The target is an Ig-like C2-type domain of human macrophage colony-stimulating factor 1 receptor.

Target sequence: AYLNLSSEQNLIQEVTVGEGLNLKVMVEAYPGLQGFNWTYLGPFSDHQPEPKLANATTKDTYRHTFTLSLPRLKPSEAGRYSFLARNPGGWRALTFELTLR

Starting nanobody sequence: QVQLVESGGGLVQPGGSLRLSCAASGFISDFDLIAWFRQAPGKEREGVSWLITANGTTTYVDSVKDRFTISRHNANNTVYLQMNMLKPEDTAIYYCAAMNLRPGSTSREEADYWGQGTQVTVSS

The two are predicted to dock like this:
Amino acid sequence: AYLNLSSEQNLIQEVTVGEGLNLKVMVEAYPGLQGFNWTYLGPFSDHQPEPKLANATTKDTYRHTFTLSLPRLKPSEAGRYSFLARNPGGWRALTFELTLR
Amino acid sequence: QVQLVESGGGLVQPGGSLRLSCAASGFISDFDLIAWFRQAPGKEREGVSWLITANGTTTYVDSVKDRFTISRHNANNTVYLQMNMLKPEDTAIYYCAAMNLRPGSTSREEADYWGQGTQVTVSS
């Protein structure tokens, strides 16, 4: 069993209010995922943002890309975001931090 | 320093129920994630359930979904795992763990704090 999470993006990013932003995680998994989710960890809002578009696209059977979209960043949407995933090979998270410019 | 202490394990017949407790010496809200793990004899430790403190979201592995419930009681700074309809394959040492999710990759064995574990045995 195998589970690896990565991103081509910088995990810590300076961002500007009003800009569109996509966070992308590449997943290599065998067997396939049993579950996954995106979570906002704060600190700038106590409420989770409204559900964000999260797409899975597959290059082959064992590789997927998941995307969280923030089409017009609000100040309350800065902070940390984590993608969590699991399969029989384990549990992993990949965490991004968005800092305001 | 945070200390985590599990309790509530024991011997139970198949179909029975147990409630595990994880008492923390620090504030549970100071962590991003509180989780229960288990390790059966001869197997690697596996995550069972976790709770994200920011929003209260709970997640379970498929093998325990609809049978186990993780919950948090802020007044006594305790996390629980209610285990119903127990099966012999649920026999394991159960561990409470707490972690923060920092920028970067995190895996199940990178928890910041672990409890000592509590034995759950489901007799055949």
């Amino acid at each position: 069993a195998y589970l690896n999470l990565s991103s081509e993006q910088n995990l810590i990013q300076e961002v500007t209010v009003g800009e569109g932003l996509n966070l992308k995680v590449m997943v290599e998994a065998y067997p396939g995922l049993q579950g996954f989710n995106w979570t906002y960890l704060g600190p700038f809002s106590d409420h989770q943002p409204e559900p964000k578009l999260a797409n899975a696209t597959t290059k082959d059977t064992y590789r997927h890309t998941f995307t969280l979209s923030l089409p017009r960043l609000k100040p309350s949407e800065a902070g940390r975001y984590s993608f969590l995933a699991r399969n029989p090979g384990g549990w992993r998270a990949l965490t991004f931090e968005l800092t305001l410019r | 320093q945070v200390q985590l202490v599990e309790s509530g394990g024991g011997l139970v017949q198949p179909g029975g129920s147990l409630r595990l407790s994880c008492a923390a010496s620090g504030f549970i809200s100071d962590f991003d994630l509180i989780a229960w793990f288990r390790q059966a004899p001869g197997k690697e430790r596996e995550g069972v359930s976790w709770l994200i403190t920011a929003n209260g979201t709970t997640t379970y592995v498929d093998s325990v979904k609809d049978r186990f419930t993780i919950s948090r009681h802020n007044a006594n700074n305790t996390v629980y795992l209610q285990m119903n309809m127990l099966k012999p394959e649920d026999t394991a040492i159960y561990y409470c763990a707490a972690m923060n999710l920092r920028p970067g990759s995190t895996s199940r064995e990178e928890a910041d704090y672990w409890g000592q574990g509590t034995q759950v045995t489901v007799s055949s």

All structures and binding effects described here are computed predictions, not measurements.

Trial 1. The starting nanobody is the first template, meaning the best design so far. Its D32 forms a salt bridge with target R80, L101 rests on target L41 and makes a backbone hydrogen bond to R80, and T106 pairs backbones with target A93. Could D32I, L101Y and T106E weaken the interaction?

Result: Yes, they are predicted to weaken it greatly, so the template stays. No reliable bound structure emerges. Losing the charge partner of R80 may contribute, but the mutations cannot be judged separately.

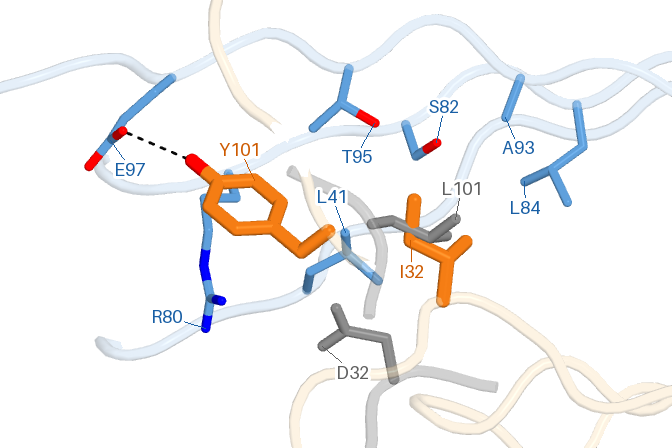
Binder mutations L101Y and D32I, with old side chains gray, new ones orange, and target residues including L41, R80 and S82 blue. Only one of the repeated predictions is pictured each time, with dashes for its possible hydrogen bonds; the discussion ignores those that don't recur across predictions.

Trial 2. Binder I52, L101 and P103 lie against target T39, L41 and I12, respectively. What do I52L, L101Y and P103Y do to complex formation?

Result: Complex formation is predicted to be strongly disfavoured, and the mutations are dropped. The binder cannot be placed with confidence, leaving no contacts to explain the loss.

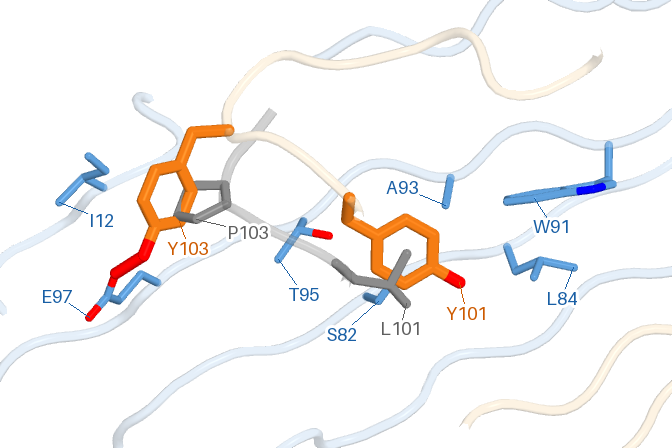
Binder mutations L101Y and P103Y, with target residues including I12, W91 and E97.

Trial 3. Binder L101 touches target L41, P103 touches target I12, and S107 touches target R92. If I introduce L101F, P103R and S107T, does binding go down?

Result: Yes, predicted binding drops sharply, and the template is unchanged. F101 reaches target L41, S82, W91 and A93, and R103 forms a salt bridge with target E97. However, the backbone bond to A93 passes from binder T106 to T107, and binder R108 nears the like-charged target R92. The CDR3 loop seems to slip out of register, which may outweigh the added contacts.

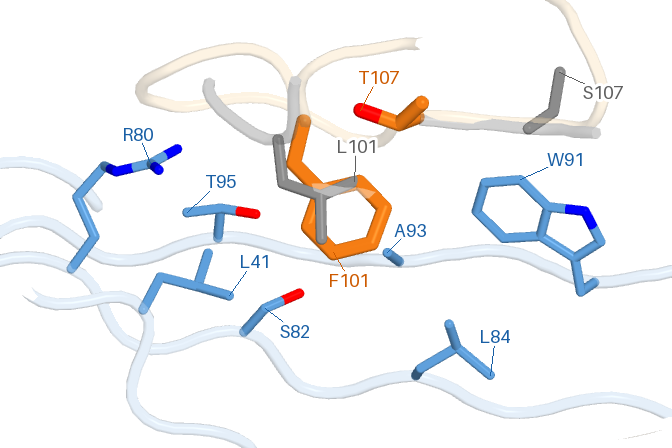
Binder mutations L101F and S107T, with target residues including L41, S82, W91 and A93.

Trial 4. Binder W50 and R108 both lean on target W91, while L101 meets target L41 and R80. Does a variant with W50L, L101K and R108Y bind better or worse than the template?

Result: Much worse, by prediction, so it is set aside. There is no dependable pose to inspect. Lysine near the positive R80, or less cover for W91, could be responsible.

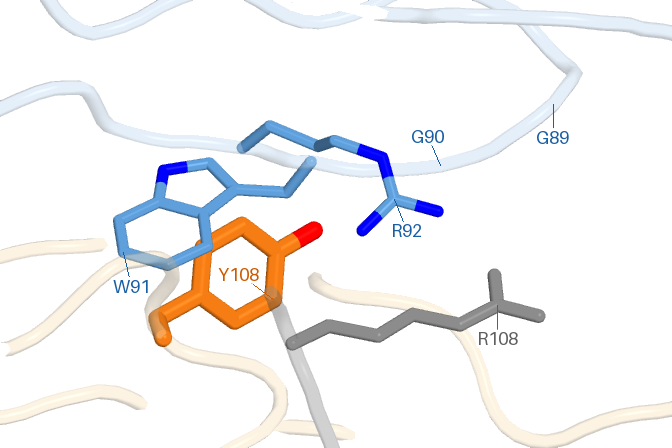
Binder mutation R108Y, with the variant laid onto the earlier pose beside target G89, G90, W91 and R92.

Trial 5. Binder P103, in CDR3, sits against target I12. Could P103L alone weaken the interaction?

Result: Yes, it is predicted to weaken it, and proline stays. Leucine touches target L11, F96 and E97 as well as I12, so wider contact is not enough. Proline's rigid ring probably helps shape the loop.

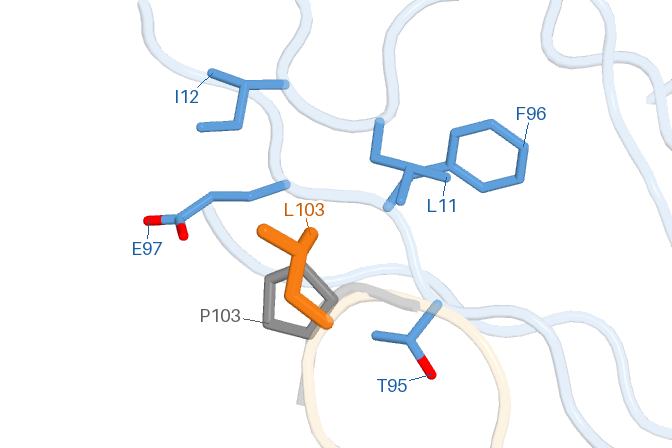
Binder mutation P103L, with target L11, I12, T95, F96 and E97.

Trial 6. Binder R108, further along CDR3, rests on target W91. How does R108Y alone affect complex formation?

Result: Complex formation is predicted to be favoured, and this variant becomes the template. Y108 still rests on W91 and adds a hydrogen bond between their backbones. Binder P103 gains contact with target E97, while binder I52 loses target T39. The new bond likely helps, as may removing a positive charge near target R92.

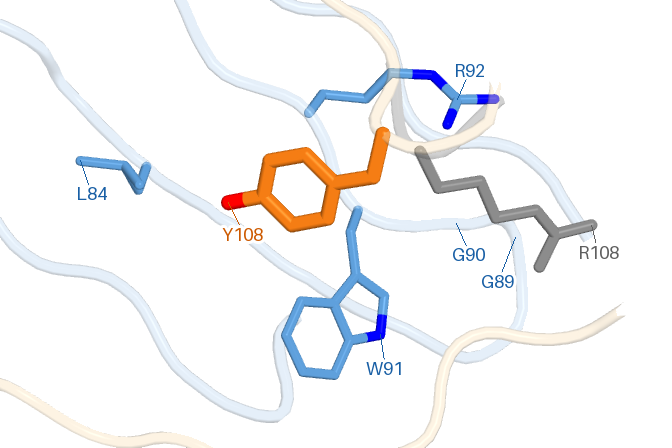
Binder mutation R108Y, with target residues including G90, W91 and R92.

Trial 7. Binder P103 now contacts target I12 and E97. If I introduce P103D, does binding go down?

Result: Yes, computed binding falls steeply, and the mutation is discarded. D103 only grazes target I12 and T95. Binder Y108 gains contact with target L84 and A93, but binder T59 and D62 lose their contacts with target R86 and Q34, respectively. Aspartate probably sacrifices proline's rigidity while bringing a negative charge toward E97.

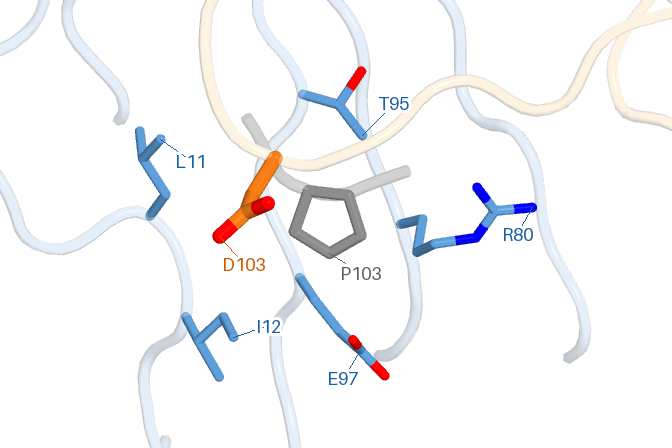
Binder mutation P103D, with target residues including I12, T95 and E97.

Trial 8. Binder T59 lies against target R86, S105 brushes target A93 and L94, and S107 touches and hydrogen-bonds to target R92. Is a variant with T59W, S105W and S107D a better or worse binder than the template?

Result: Neither; predicted binding is about the same, and the template stands. W59 stays on R86, D107 forms a salt bridge with R92, and W105 covers target L11 and L94 while bonding to the backbone of target L5. Binder Y60 loses its backbone bond to R86, which may offset some of the gains.

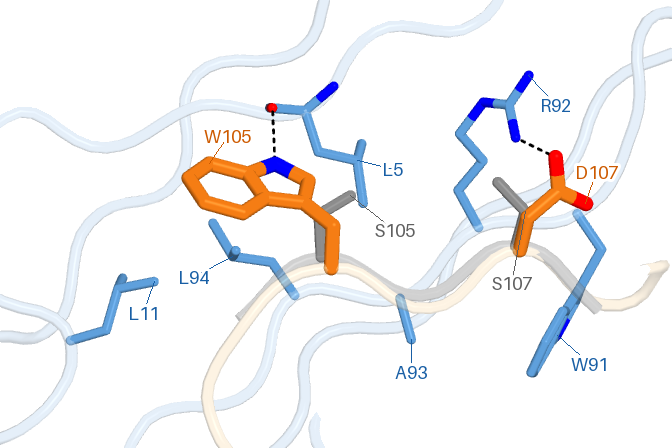
Binder mutations S105W and S107D, with target residues including L5, L11, R92 and L94.

Trial 9. Binder L101 contacts target L41 and R80, while G104 and Y108 pair backbones with target T95 and W91. Could L101V, G104V and Y108F weaken the interaction?

Result: Yes, a large weakening is predicted, and none is kept. V101 holds its bond to R80 but no longer reaches L41, and V104 loses the bond to T95. F108 preserves the pairing with W91, though contacts with target R86 and Q34 are lost elsewhere. Valine may be too short at 101 and too bulky at 104.

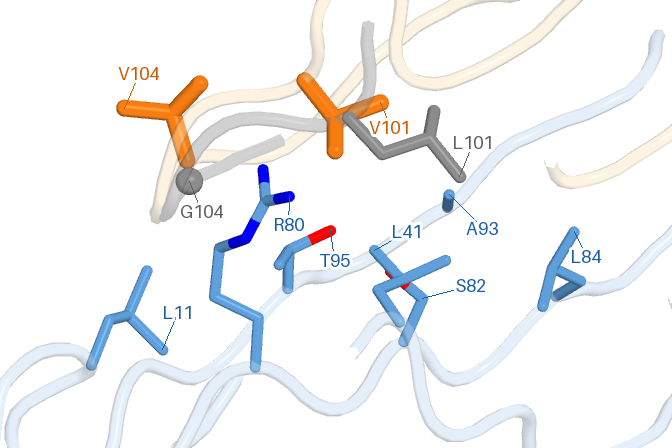
Binder mutations L101V and G104V, with target residues including L41, R80 and T95.

Trial 10. Binder N100 has no lasting target contact, S105 skims target A93 and L94, and Y108 lies on target W91 and pairs with its backbone. What do N100L, S105I and Y108Q do to complex formation?

Result: Complex formation is predicted to be favoured, and all three enter the template. L100 still has no steady partner, while I105 settles against L94. Q108 keeps the W91 contacts, adds another hydrogen bond to that backbone and touches target G90. Binder I52 regains target T39. Both hydrophobic contact and added bonding may help, but no mutation is isolated.

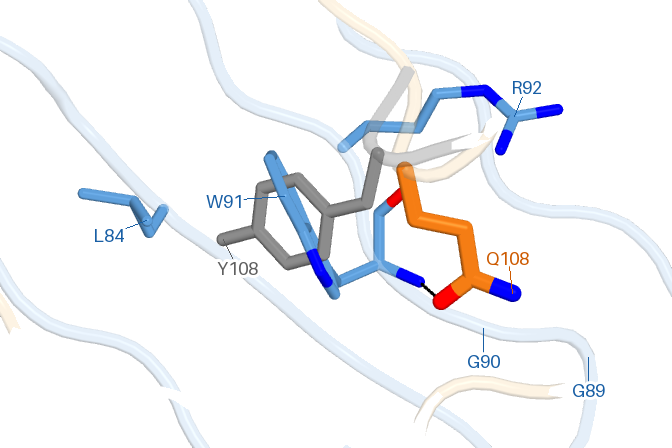
Binder mutation Y108Q, with target residues including G90 and W91.

Trial 11. Binder S107 touches target R92 and hydrogen-bonds to it. If I introduce S107R, does binding go down?

Result: No, predicted binding holds steady, and the template keeps serine. R107 lies against R92 despite their like charges. Meanwhile binder E109 forms a salt bridge with R92 and binder I105 reaches target L5, which may balance the repulsion.

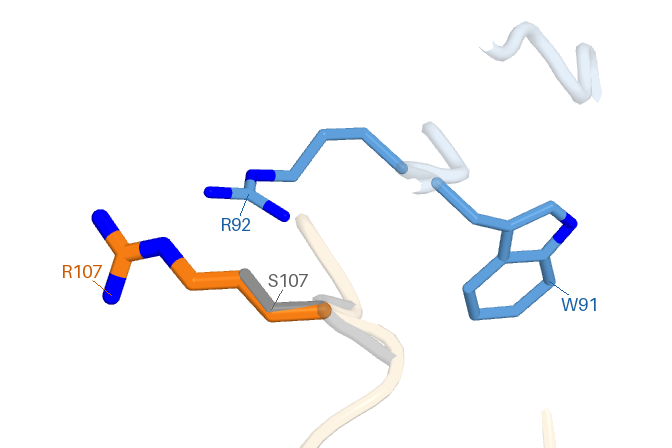
Binder mutation S107R, with target W91 and R92.

Trial 12. Binder D32 touches target L41 and pairs with the charge of target R80. Binder R102 grazes target R80 and T95, and T106 shares a backbone bond with target A93. Does a variant with D32S, R102A and T106G bind better or worse?

Result: Far worse, according to the prediction, so the template remains. No trustworthy pose is found. Serine cannot supply the salt bridge and glycine may loosen the loop, though neither explanation is tested alone.

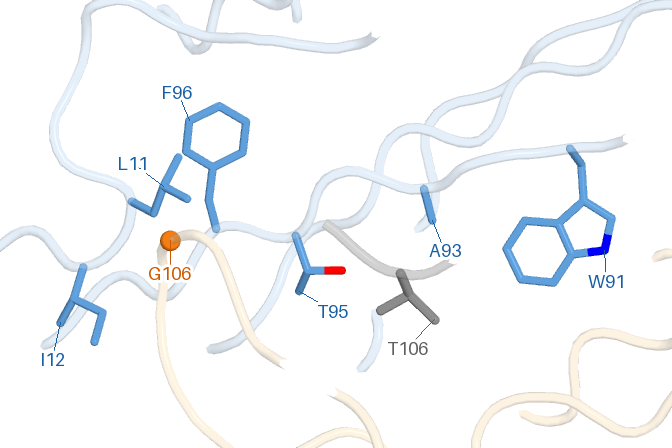
Binder mutation T106G, with the variant laid onto the earlier pose near target residues including W91, A93 and T95.

Trial 13. Binder L33 in CDR1 contacts target L84 and W91, A54 in CDR2 brushes target Y40 and L41, and M99 in CDR3 also meets W91. Could L33I, A54V and M99I weaken the interaction?

Result: Unlikely; it is predicted to stay similar, and the mutations are not carried forward. I33 and I99 both touch W91, and V54 rests on L41, but position 33 loses L84 and binder I52 loses target T39. This patch appears to tolerate similar hydrophobic side chains.

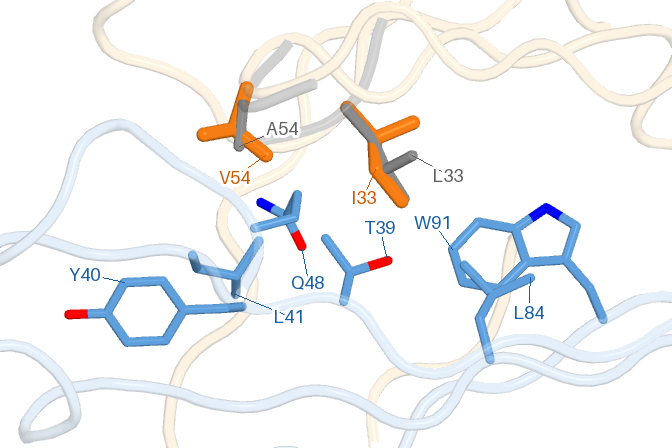
Binder mutations A54V and L33I, with target residues including L41, L84 and W91.

Trial 14. Binder T59 leans on target R86, G104 pairs backbones with target T95, and S107 hydrogen-bonds to target R92. How do T59S, G104S and S107F affect complex formation?

Result: They are predicted to leave it essentially unaffected, and the template stays. S59 hydrogen-bonds to R86, S104 retains the T95 bond and F107 lies against R92, while binder D32 loses contact with target L41. Serine is probably small enough to preserve the backbone pairing at 104.

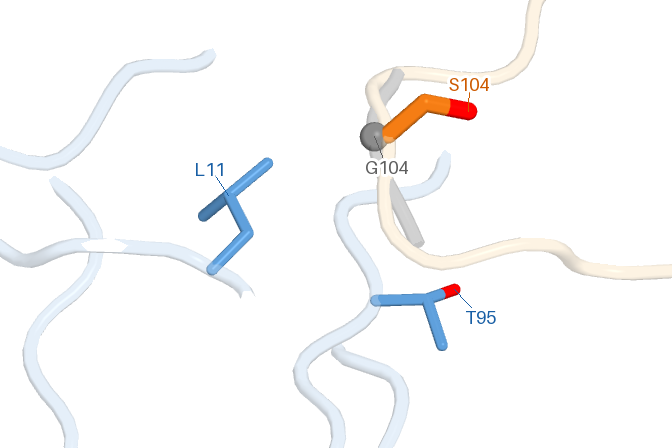
Binder mutation G104S, with target L11 and T95.

Trial 15. Binder D32 touches target L41 and forms the salt bridge with target R80, while G104 and T106 bond to the target backbone at T95 and A93. If I introduce D32M, G104V and T106S, does binding go down?

Result: Yes, modelled binding drops a long way, and the variant is discarded. The binder shifts, losing the salt bridge and those backbone bonds. M32 only skims target S82 and A93, V104 has no stable contact, and S106 just reaches target L11. Losing these anchors together likely explains the fall.

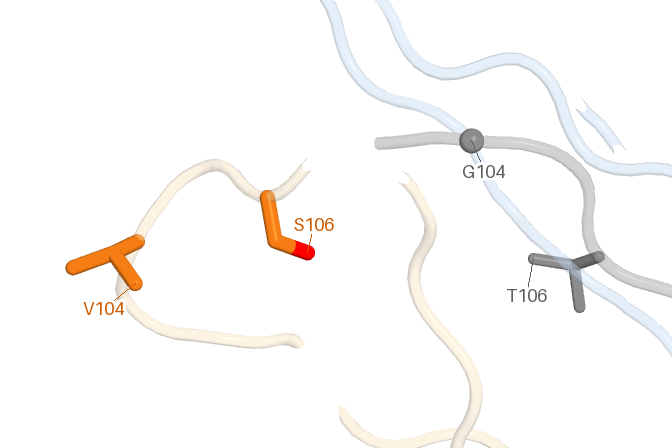
Binder mutations G104V and T106S, with the old binder laid onto the new pose and no target residue close enough to draw.

Trial 16. Binder T57 has no steady target contact, L101 meets target L41 and R80, and S107 hydrogen-bonds to target R92. Does a variant with T57I, L101F and S107R bind better or worse than the template?

Result: Better; predicted binding improves, and this becomes the template. F101 keeps the backbone bond to R80 and nestles among target L41, S82, W91, A93 and T95. I57 grazes target N37, and R107 lies against R92. Binder N55, I105 and T106 gain contacts with target T39, L5 and W91, respectively, while binder Y60 and D62 lose their bonds to target R86.

The ring's broader fit is a plausible cause, since S107R alone changes little, but L101F is not isolated. Its presence in trial 3 suggests that its value depends on the surrounding loop.

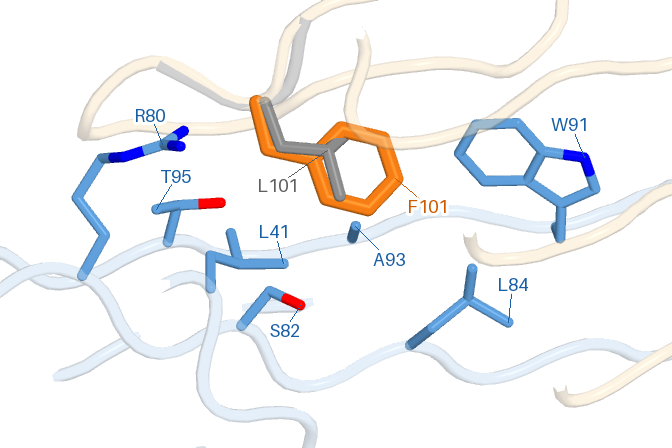
Binder mutation L101F, with target residues including L41, S82, W91, A93 and T95.

Trial 17. Binder I52 lightly touches target N37, T39 and L84, and R102 grazes target T95. Binder Q108 lies on target G90 and W91, hydrogen-bonding to the W91 backbone. Could I52V, R102G and Q108R weaken the interaction?

Result: Yes, it is expected to weaken severely, so the template holds. V52 and G102 make only faint contact, and R108 touches G90 and W91 without the hydrogen bonds. The pose moves, taking binder F101 off target S82 and W91, and binder W50 off target R86. Arginine probably suits 108 poorly, as trial 6 suggests, and glycine may slacken the loop.

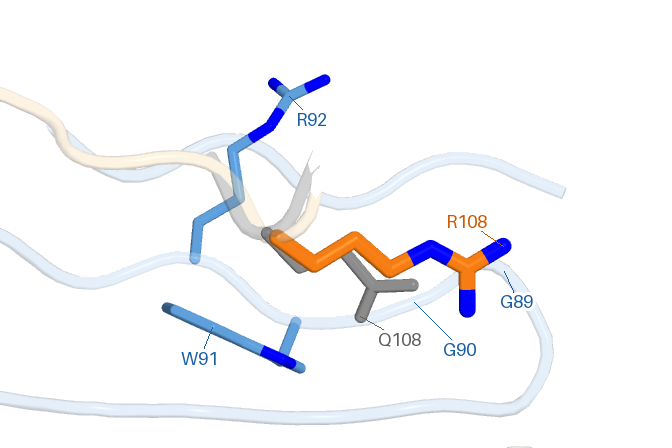
Binder mutation Q108R, with target G89, G90, W91 and R92.

Trial 18. Binder A54 now rests against target L41. What does A54V alone do to complex formation?

Result: Complex formation is predicted to be about the same, and alanine stays. V54 lightly brushes target T39, Y40, L41 and Q48, and binder N55 loses its hydrogen bond to T39. The extra bulk seems to find no snug site.

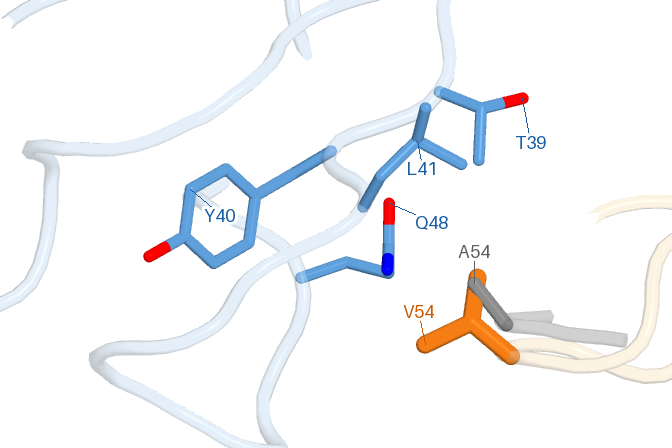
Binder mutation A54V, with target T39, Y40, L41 and Q48.

Trial 19. Binder F101 sits among target L41, S82, W91, A93 and T95. Binder G104 and T106 pair backbones with T95 and A93, and T106 also touches W91. If I introduce F101Q, G104E and T106I, does binding go down?

Result: Yes, predicted binding drops heavily, and the template is retained. The bound arrangement is too uncertain to read. Replacing the ring with a polar side chain and crowding the paired backbones could both contribute.

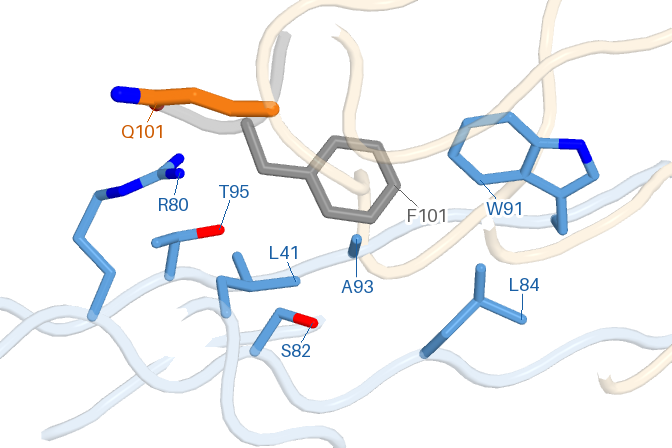
Binder mutation F101Q, with the variant laid onto the earlier pose among target residues including L41, S82 and W91.

Which design is best overall? It is the template from trial 16, which carries T57I, N100L, L101F, S105I, S107R and R108Q. It is predicted to bind far better than the starting nanobody, with a confidently modelled interface.

Final sequence: QVQLVESGGGLVQPGGSLRLSCAASGFISDFDLIAWFRQAPGKEREGVSWLITANGITTYVDSVKDRFTISRHNANNTVYLQMNMLKPEDTAIYYCAAMLFRPGITRQEEADYWGQGTQVTVSS

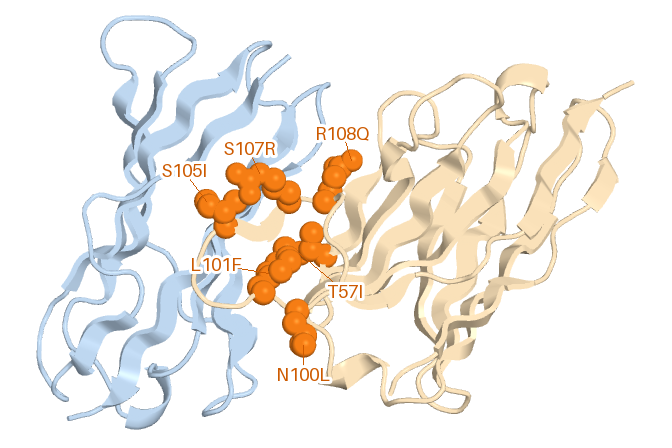
The whole final complex, with the target pale blue, the binder pale orange, and side chains that differ from the start as orange spheres.

What does this target want from a binder? The predictions favour a CDR3 that runs along the target strand, with binder positions 104, 106 and 108 bonded to the backbone of target T95, A93 and W91. That arrangement goes with proline at 103, glycine or serine at 104, threonine at 106, and glutamine or tyrosine rather than arginine at 108.

The best model adds phenylalanine at binder 101, reaching target L41 and W91, and isoleucine at 105 against target L5 and L94, although each arrives with other mutations. Hydrophobic binder residues at 33, 50 and 99 surround target W91, and the acidic binder D32 pairs with target R80. Binder positions 54, 59 and 107 appear more forgiving.

The predictions argue most directly against replacing binder P103, especially with aspartate. Valine or glutamate at binder 104, tyrosine, lysine, valine or glutamine at 101, and changes to D32, R102 or T106 also accompany large losses, though only in combinations. Added side-chain contact appears to pay only while the backbone pairing stays in register.